Student: The nanobody covers a patch of strands and loops on bacterial ribosomal protein uS9. What suits that surface?

The target: MRNVVYYATGRRKESTARVFLKPGKGEIFINDKPLDEYFRMREAYRIKVRKPLEVLGILSKYRVDAYVKGGGTTGQADAVSLGLARALASISDEYKKILRKYDLLTRDSREVERKHYNKHKARKAHQWHKR

The starting nanobody, numbered sequentially rather than by an antibody scheme: QVQLQESGGGLVQAGGSLRLSCAASGHTSFINPMGWFRQAPGKEREFVGAIRAITGRTSYADSVKDRFTISRDNAKNTVYLEMNNLKPEDTAVYYCAALVLRPRRPGILEEETYWGQGTQVTVSS

Here is the predicted structure of the unmutated complex.
């Protein structure tokens, strides 16, 4: 039997994530370990990974298998979150609009500031801009 | 199309060992996992074990845990089943299976399970 799988990648610093998304009951695996085991000591990272599903209100609708390599755990969580958001965005334009509204399809807010910083300004220590 | 070819089956006395091989050939984008199922006469096909290509993680049915070992040679797209301390209840046709992912369009893959033709394992008491 043939099944559709939504696929995307995410990158953050040295971390890359390959994210596979298909109908399920809200299971999330990272490198074949349950999310709560992979990031056992890091609640903030578990929240980051779930965020795209949470803002769409579909925490129990899909199974997620993510495969990460490189970087540290912060970068890995960010990479998975981005890859998951990208995979979800490919399902429908409605999902894509919501995910963009919550800035979940943007790799790094510092990339937005890179353009502004190059132009002129160091004094905006924590301002975030889009490309 | 993926083709799976099992080998290594045969007749063995209880307590003995066998090693099965399954070679995958054909055009594939990604195979993960590969594994083994078995079907005894008059019974339904049951899961034996599998191995994940990316992580190398293995899983086994409770009835074969600690007796059977799965390994994979990714360069050859070949998976192996080492069966030790065989029992008469291990008698079955052993099937190789592979979960194949193929690109259909950007961001969308199609997932399908492929099966080998099977190899007979008979364990005499």
């Amino acid at each position: 039997m043939r099944n559709v799988v939504y696929y995307a990648t995410g990158r953050r610093k040295e971390s890359t994530a390959r994210v596979f998304l298909k109908p399920g009951k809200g299971e999330i695996f990272i490198n074949d370990k349950p999310l709560d085991e992979y990031f056992r000591m890091r609640e903030a990272y578990r929240i980051k990974v779930r965020k795209p599903l949470e803002v769409l209100g579909i925490l129990s609708k899909y199974r997620v298998d993510a495969y990460v390599k490189g970087g540290g755990t912060t970068g890995q969580a960010d990479a998975v979150s981005l890859g998951l958001a990208r995979a979800l965005a490919s399902i429908s334009d409605e999902y894509k609009k919501i995910l963009r509204k919550y800035d979940l399809l943007t790799r790094d807010s510092r990339e937005v500031e890179r353009k502004h910083y190059n132009k002129h300004k160091a004094r905006k220590a924590h301002q975030w801009h889009k490309r | 199309q993926v083709q799976l070819q099992e080998s290594g089956g045969g007749l063995v006395q209880a307590g003995g060992s066998l090693r099965l091989s399954c070679a995958a050939s054909g055009h594939t984008s990604f195979i993960n996992p590969m594994g083994w199922f078995r079907q005894a006469p008059g019974k339904e096909r049951e899961f034996v074990g599998a191995i994940r290509a990316i992580t190398g993680r293995t899983s086994y049915a409770d009835s074969v845990k600690d007796r059977f070992t799965i390994s994979r040679d990714n360069a050859k797209n070949t998976v192996y089943l080492e069966m030790n301390n065989l029992k008469p209840e291990d008698t079955a046709v052993y099937y190789c299976a592979a979960l194949v992912l193929r690109p259909r369009r950007p961001g969308i893959l199609e997932e399908e399970t492929y099966w080998g033709q099977g190899t007979q394992v008979t364990v005499s008491s």

Tutor: Every structure and binding effect here is computed, not measured. Replacements are in the binder, the residues they touch are the target's, and the parent is the best design so far.

Student: Take Ile54 to Phe in CDR2 and Arg104 to Ile in CDR3. Ile54 rests on Tyr67; Arg104 has no steady partner. Should they go into affinity maturation?

Tutor: Yes; predicted binding improves, making this the parent. Phe54 reaches Arg18 and Phe20 as well as Tyr67, and the binder's Phe30 settles against Tyr7 and Phe20. Ile104 makes no lasting contact, so the broad ring is the likelier cause, though neither replacement is isolated.

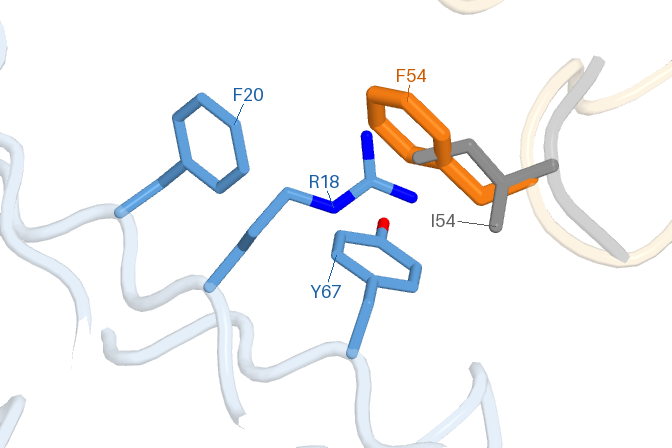
Ile54 to Phe beside Arg18, Phe20 and Tyr67, with the old side chain gray, the new orange and target residues blue. The close-ups each come from a single predicted structure, whose polar contacts are dashed; a bond that most other predictions lack is treated as absent in the text.

Student: Rate Ile108 to Met, Leu109 to Ser and Glu110 to Tyr. The originals touch Tyr6, Tyr7 and Phe20, and Arg2, respectively.

Tutor: Harmful, the prediction says. Met108 and Tyr110 add Val4, but the binder's Glu112 loses Arg2. Ser109 keeps the backbone hydrogen bond to Val5 while leaving Tyr7 and Phe20, probably being too small and polar.

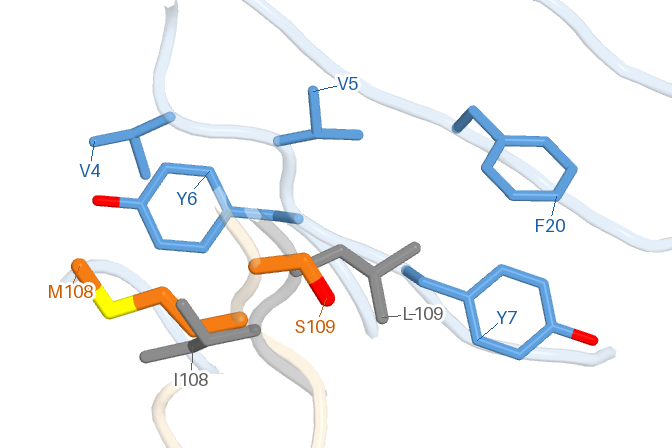
Leu109 to Ser and Ile108 to Met near Val5, Tyr6, Tyr7 and Phe20.

Student: Does affinity rise or fall with Arg57 to Val, Leu101 to Ile and Gly107 to Ser? Arg57 bonds to Asp32's backbone, Leu101 covers Val5 and Phe20, and Gly107 pairs with Tyr7's backbone.

Tutor: Predicted affinity falls. Ser107 adds a hydrogen bond to Tyr7 and Val57 leans on Asp32, but Ile101 loses contact, perhaps because it branches close to the backbone.

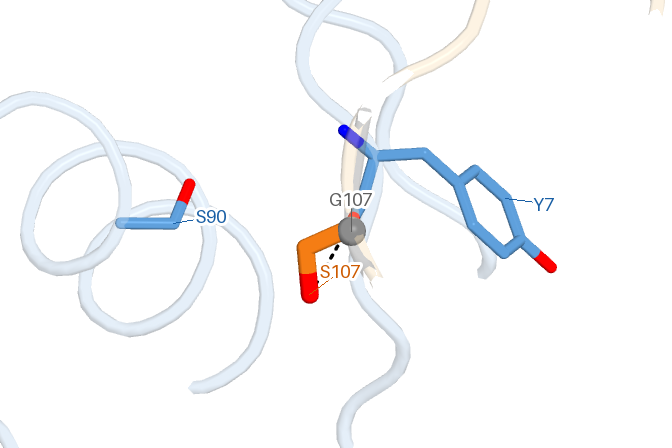
Gly107 to Ser near Tyr7 and Ser90.

Student: Are Phe30 to Tyr in CDR1, Gly107 to Gln and Leu109 to Thr an improvement? All three originals meet Tyr7.

Tutor: No, a large predicted regression, with no reliable binding position. Disturbed packing around Tyr7 is only a guess.

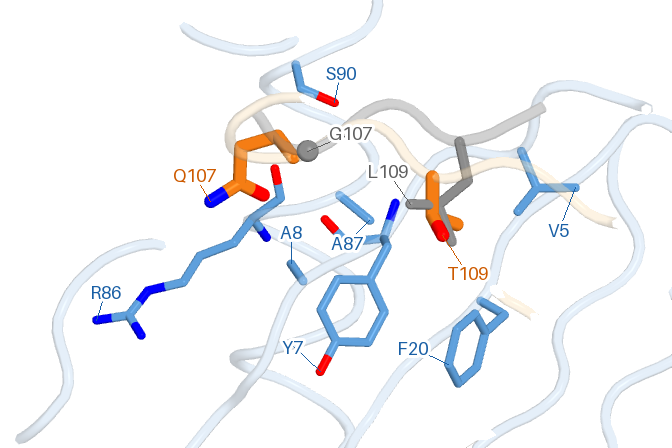
Leu109 to Thr and Gly107 to Gln near Val5, Tyr7 and Phe20.

Student: Should Arg52 to Leu, Phe54 to Met and Thr55 to Tyr go forward? Arg52 forms a salt bridge with Asp32, Thr55 hydrogen-bonds to it, and all three touch Tyr67.

Tutor: No; they seem to undermine predicted binding badly. The binder shifts. Tyr55 bonds to Asn31 and Val68, but Met54 holds only Tyr67 and Leu52 cannot offset Asp32's charge, both plausible costs.

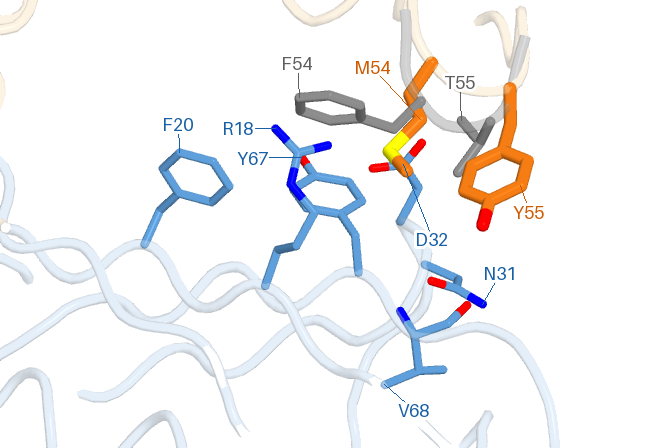
Thr55 to Tyr and Phe54 to Met near Asn31, Asp32 and Tyr67.

Student: Rate Asn32 to Leu, Phe54 to Leu and Leu101 to Met. The binder's Asn32 hydrogen-bonds to Tyr67; the others share Phe20.

Tutor: Very harmful, as modelled. Met101 preserves its contacts and Leu32 finds Phe20. However, Leu54 reaches only Tyr67, which loses its hydrogen bonds from binder positions 32 and 52. Extra hydrophobic contact apparently cannot compensate.

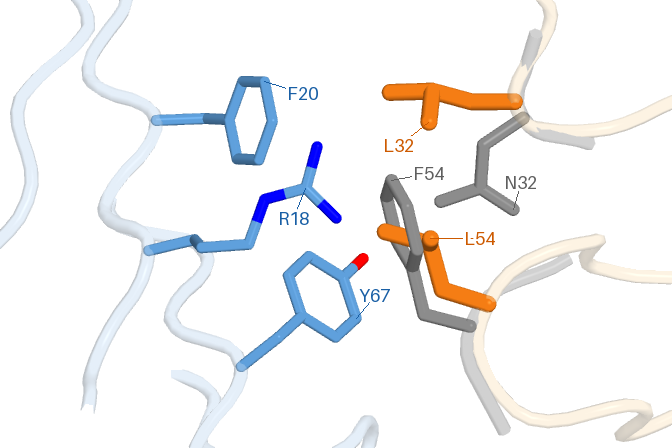
Phe54 to Leu and Asn32 to Leu near Arg18, Phe20 and Tyr67.

Student: What happens to affinity with Asn32 to Asp, Phe54 to Leu and Leu99 to Met? The first two originals hold Tyr67; Leu99 has no steady partner.

Tutor: Predicted affinity drops sharply. The binder moves, its new Asp32 disengages, Leu54 keeps only Tyr67, and Met99 merely grazes Lys22. Asp lacks Asn's hydrogen-bond donor, which may contribute.

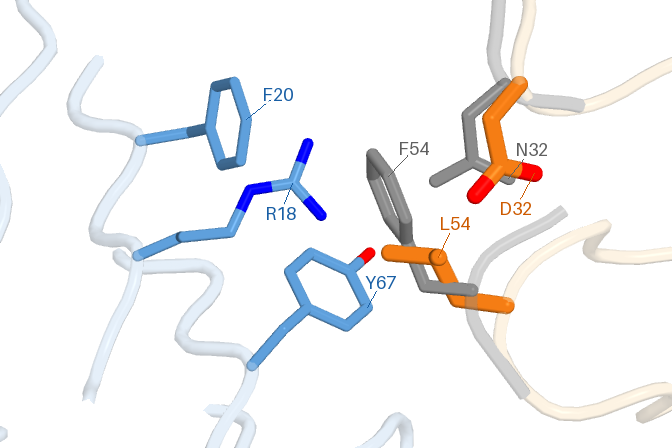
Phe54 to Leu and Asn32 to Asp near Arg18, Phe20 and Tyr67.

Student: Do Phe54 to Ile and Glu110 to Asp improve things? Phe54 spans Arg18, Phe20 and Tyr67; Glu110 lies against Arg2.

Tutor: No, a predicted regression. The binder shifts and Asp110 forms a salt bridge with Arg2, but Ile54 retains only Tyr67. The new bridge seemingly cannot replace the ring.

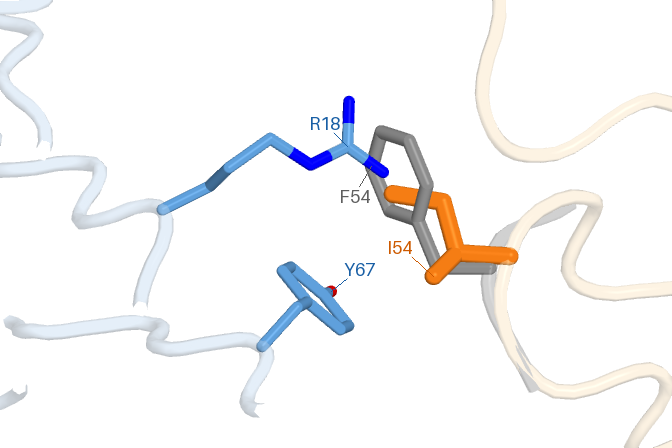
Phe54 to Ile near Arg18 and Tyr67, with the old binder overlaid on the new pose.

Student: Should we keep Phe54 to Thr, Arg57 to Phe and Ile108 to Arg? The originals contact the Phe20 patch, Asp32 and Tyr6, respectively.

Tutor: No; computed binding suffers greatly. Arg108 bonds to Ser90 and Thr54 to Asp32, while Phe57 just brushes Asp32. Losing Arg18 and Phe20 at position 54 probably outweighs those polar gains.

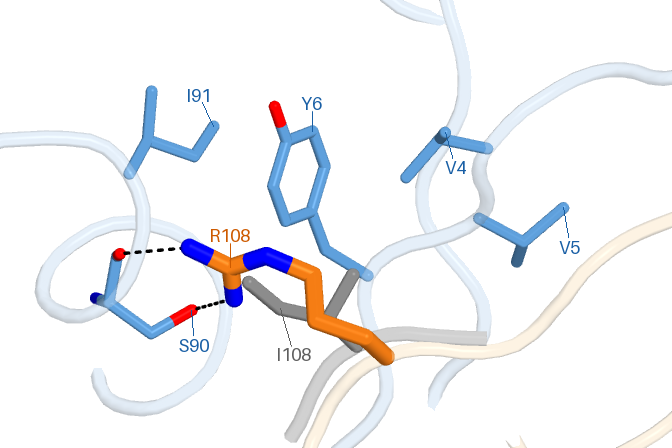
Ile108 to Arg near Tyr6 and Ser90.

Student: Rate Arg52 to Asn, Thr55 to His and Gly107 to Ala. Arg52 and Thr55 grip Asp32 and Tyr67; Gly107 bonds to Tyr7.

Tutor: Most likely harmful to predicted binding. Ala107 keeps its backbone bond, but Asn52 offers Asp32 only a neutral hydrogen bond and His55 leaves Asp32. That weakened polar network may be responsible.

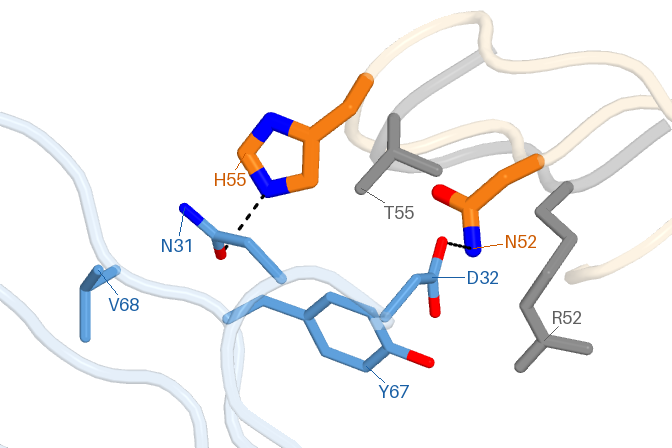
Thr55 to His and Arg52 to Asn near Asn31, Asp32 and Tyr67.

Student: Do Glu110 to Asp and Glu111 to Arg gain or lose affinity? Glu110 touches Arg2; Glu111 has a salt bridge to Lys22.

Tutor: They lose a great deal in the prediction, leaving no trustworthy pose. Asp110 appears earlier in a docked design, so I suspect repulsion between Arg111 and Lys22.

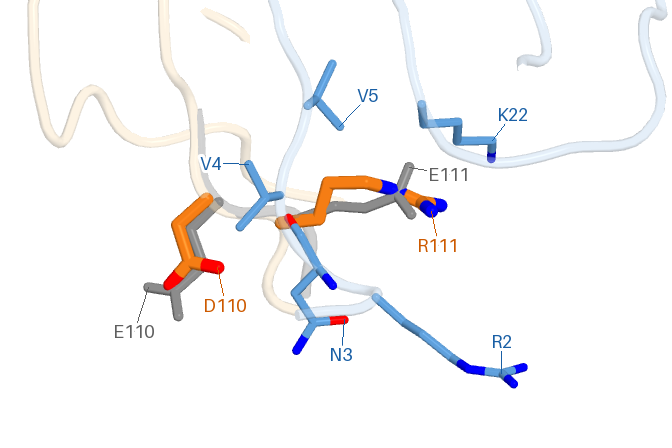
Glu111 to Arg and Glu110 to Asp near Arg2, Asn3 and Lys22.

Student: Are Phe30 to Leu, Phe54 to Ser and Leu109 to Phe an improvement? All three originals lie against Phe20.

Tutor: No, a steep predicted regression. Leu30 disengages, Ser54 keeps only Tyr67, and Phe109 holds Val5 and Tyr7. None reaches Phe20, suggesting that this ring needs close hydrophobic cover.

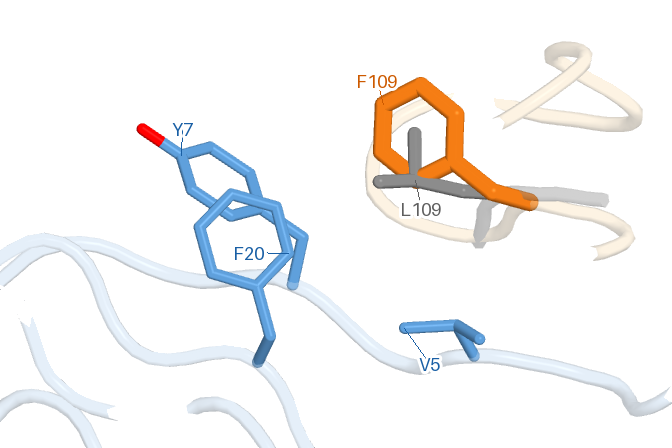
Leu109 to Phe near Val5, Tyr7 and Phe20.

Student: Should Phe54 to Ile, Ile108 to Val and Glu110 to Leu advance? The originals touch the Phe20 patch, Tyr6 and Arg2, respectively.

Tutor: No; modelled binding weakens. Val108 and Leu110 keep their partners, but Ile54 holds only Tyr67, and the binder's Phe30 leaves Tyr7 and Phe20. The binder's two rings may support each other.

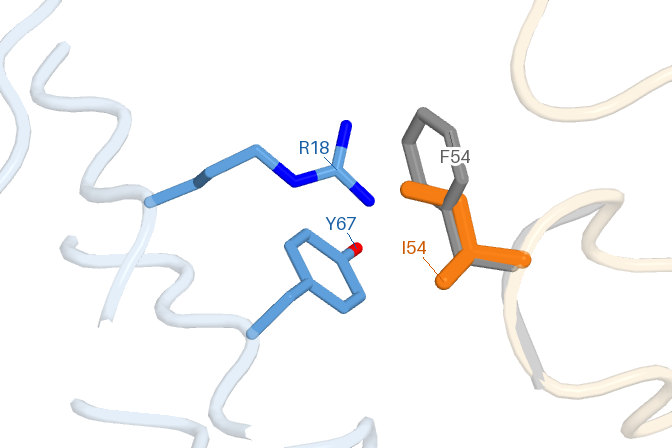
Phe54 to Ile near Arg18 and Tyr67, with the old binder superimposed on the new pose.

Student: Rate Leu101 to Gln and Glu111 to Ile. Both originals touch Val5; Leu101 also meets Phe20, and Glu111 meets Asn3 and Lys22.

Tutor: Severely harmful, by prediction, with no dependable complex. Putting polarity on a hydrophobic patch or removing Lys22's countercharge could each explain it.

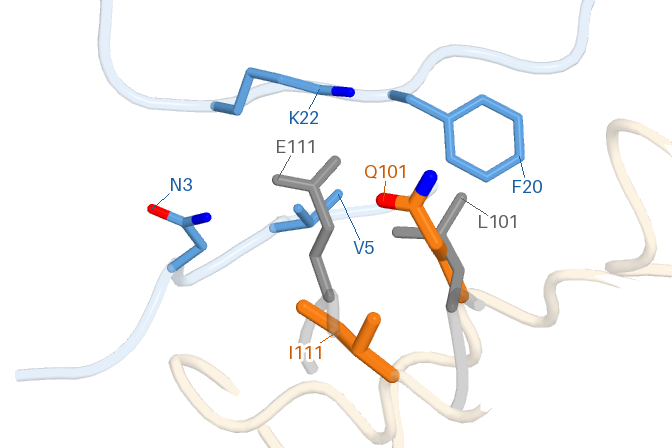
Glu111 to Ile and Leu101 to Gln near Val5, Phe20 and Lys22.

Student: How does affinity respond to Leu101 to Ile, Ile108 to Thr and Glu112 to Ile? Leu101 covers Val5 and Phe20, Ile108 covers Tyr6, and Glu112 pairs with Arg2's charge.

Tutor: Predicted affinity plunges. The binder's placement is too uncertain for contacts to explain why.

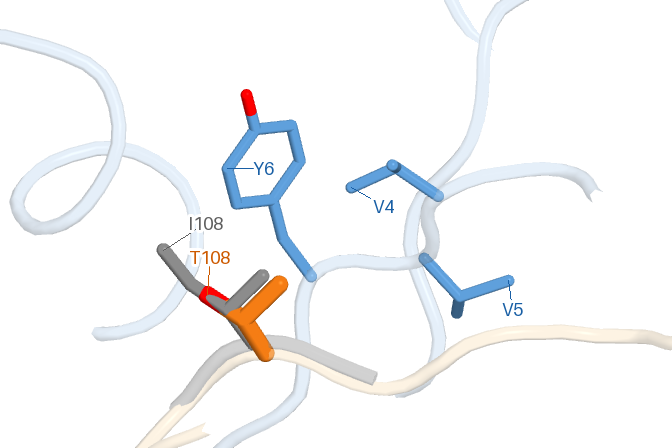
Ile108 to Thr near Val4, Val5 and Tyr6.

Student: Do Thr55 to Ser and Leu101 to Val improve binding? Thr55 touches Asn31, Asp32 and Tyr67; Leu101 touches Val5 and Phe20.

Tutor: No, a predicted regression. Ser55 keeps only Asp32 and Val101 only Phe20, while the binder's Phe54 trades Arg18 for Asn31 and Asp32. The smaller side chains probably fill the interface less well.

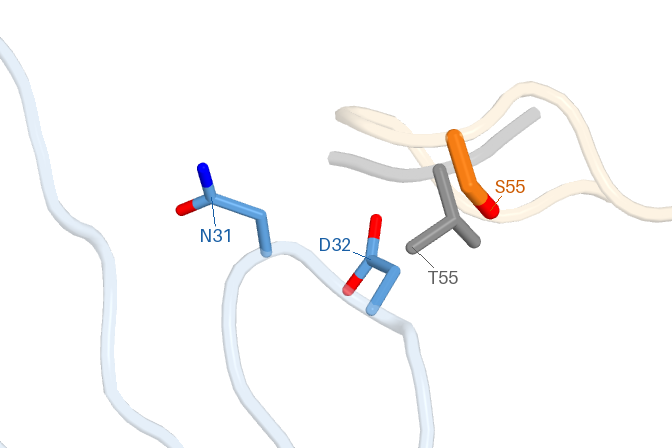
Thr55 to Ser near Asn31 and Asp32, with the old binder overlaid on the new pose.

Student: Should Arg57 to Tyr, Leu101 to Tyr and Glu112 to Asp go forward? The originals engage Asp32's backbone, Val5 and Phe20, and Arg2, respectively.

Tutor: Yes; they seem to boost predicted binding, and this becomes the parent. Tyr57 rests on Asp32, Tyr101 covers Val5 and Phe20, and Asp112 releases Arg2. The rings may fit better, but the contacts show no clear gain, and no replacement earns sole credit.

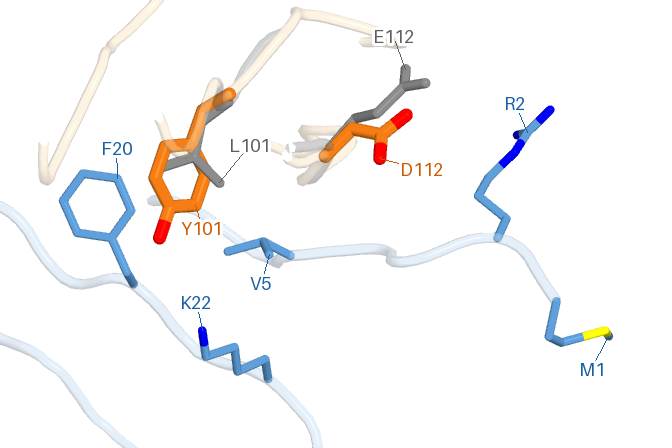
Leu101 to Tyr and Glu112 to Asp near Arg2, Val5 and Phe20.

Student: Rate Phe54 to Leu and Ile104 to Asp. Phe54 spans Arg18, Phe20 and Tyr67; Ile104 grazes Arg2.

Tutor: Very harmful, the prediction suggests, with no credible pose. Losing the ring fits earlier designs, though Asp104 may contribute.

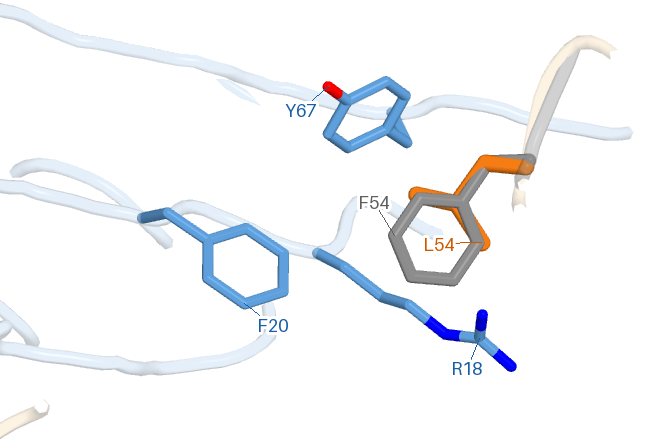
Phe54 to Leu near Arg18, Phe20 and Tyr67, with the variant overlaid on the earlier pose.

Student: Which design is best overall?

Tutor: The one carrying Ile54 to Phe, Arg57 to Tyr, Leu101 to Tyr, Arg104 to Ile and Glu112 to Asp. Its interface is confidently modelled, and its predicted binding far exceeds the start's.

Its sequence: QVQLQESGGGLVQAGGSLRLSCAASGHTSFINPMGWFRQAPGKEREFVGAIRAFTGYTSYADSVKDRFTISRDNAKNTVYLEMNNLKPEDTAVYYCAALVYRPIRPGILEEDTYWGQGTQVTVSS

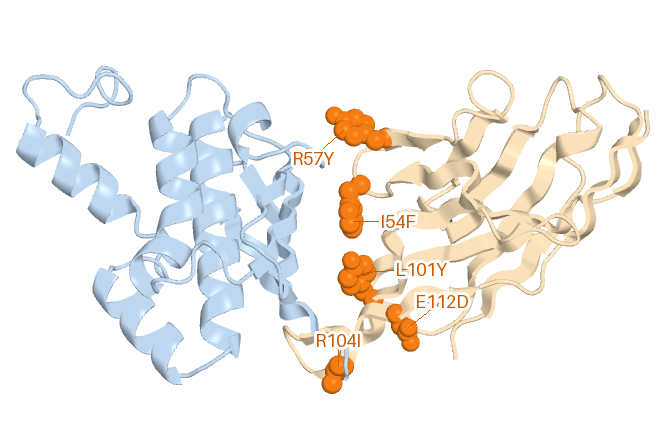
The final complex, target pale blue and binder pale orange, with changed side chains as orange spheres.

Student: What does this target want?

Tutor: The predictions favor hydrophobic cover around its Val5, Tyr7, Phe20 and Tyr67, supplied by the binder's Phe30, Phe54, Tyr101 and Leu109, with Ile108 on the target's Tyr6. CDR3's backbone pairs with the target's Asn3, Val5 and Tyr7. Polar anchors complete the fit: binder Arg52 and Thr55 for target Asp32, binder Asn32 for Tyr67, and binder Glu111 for Lys22. Glu112's salt bridge appears dispensable.

Replacements always come in groups here, so individual preferences remain inferences. Still, the predictions argue against losing the ring at 54, putting Ile, Val or Gln at 101, shrinking Leu109, or removing the charges at 52 and 111.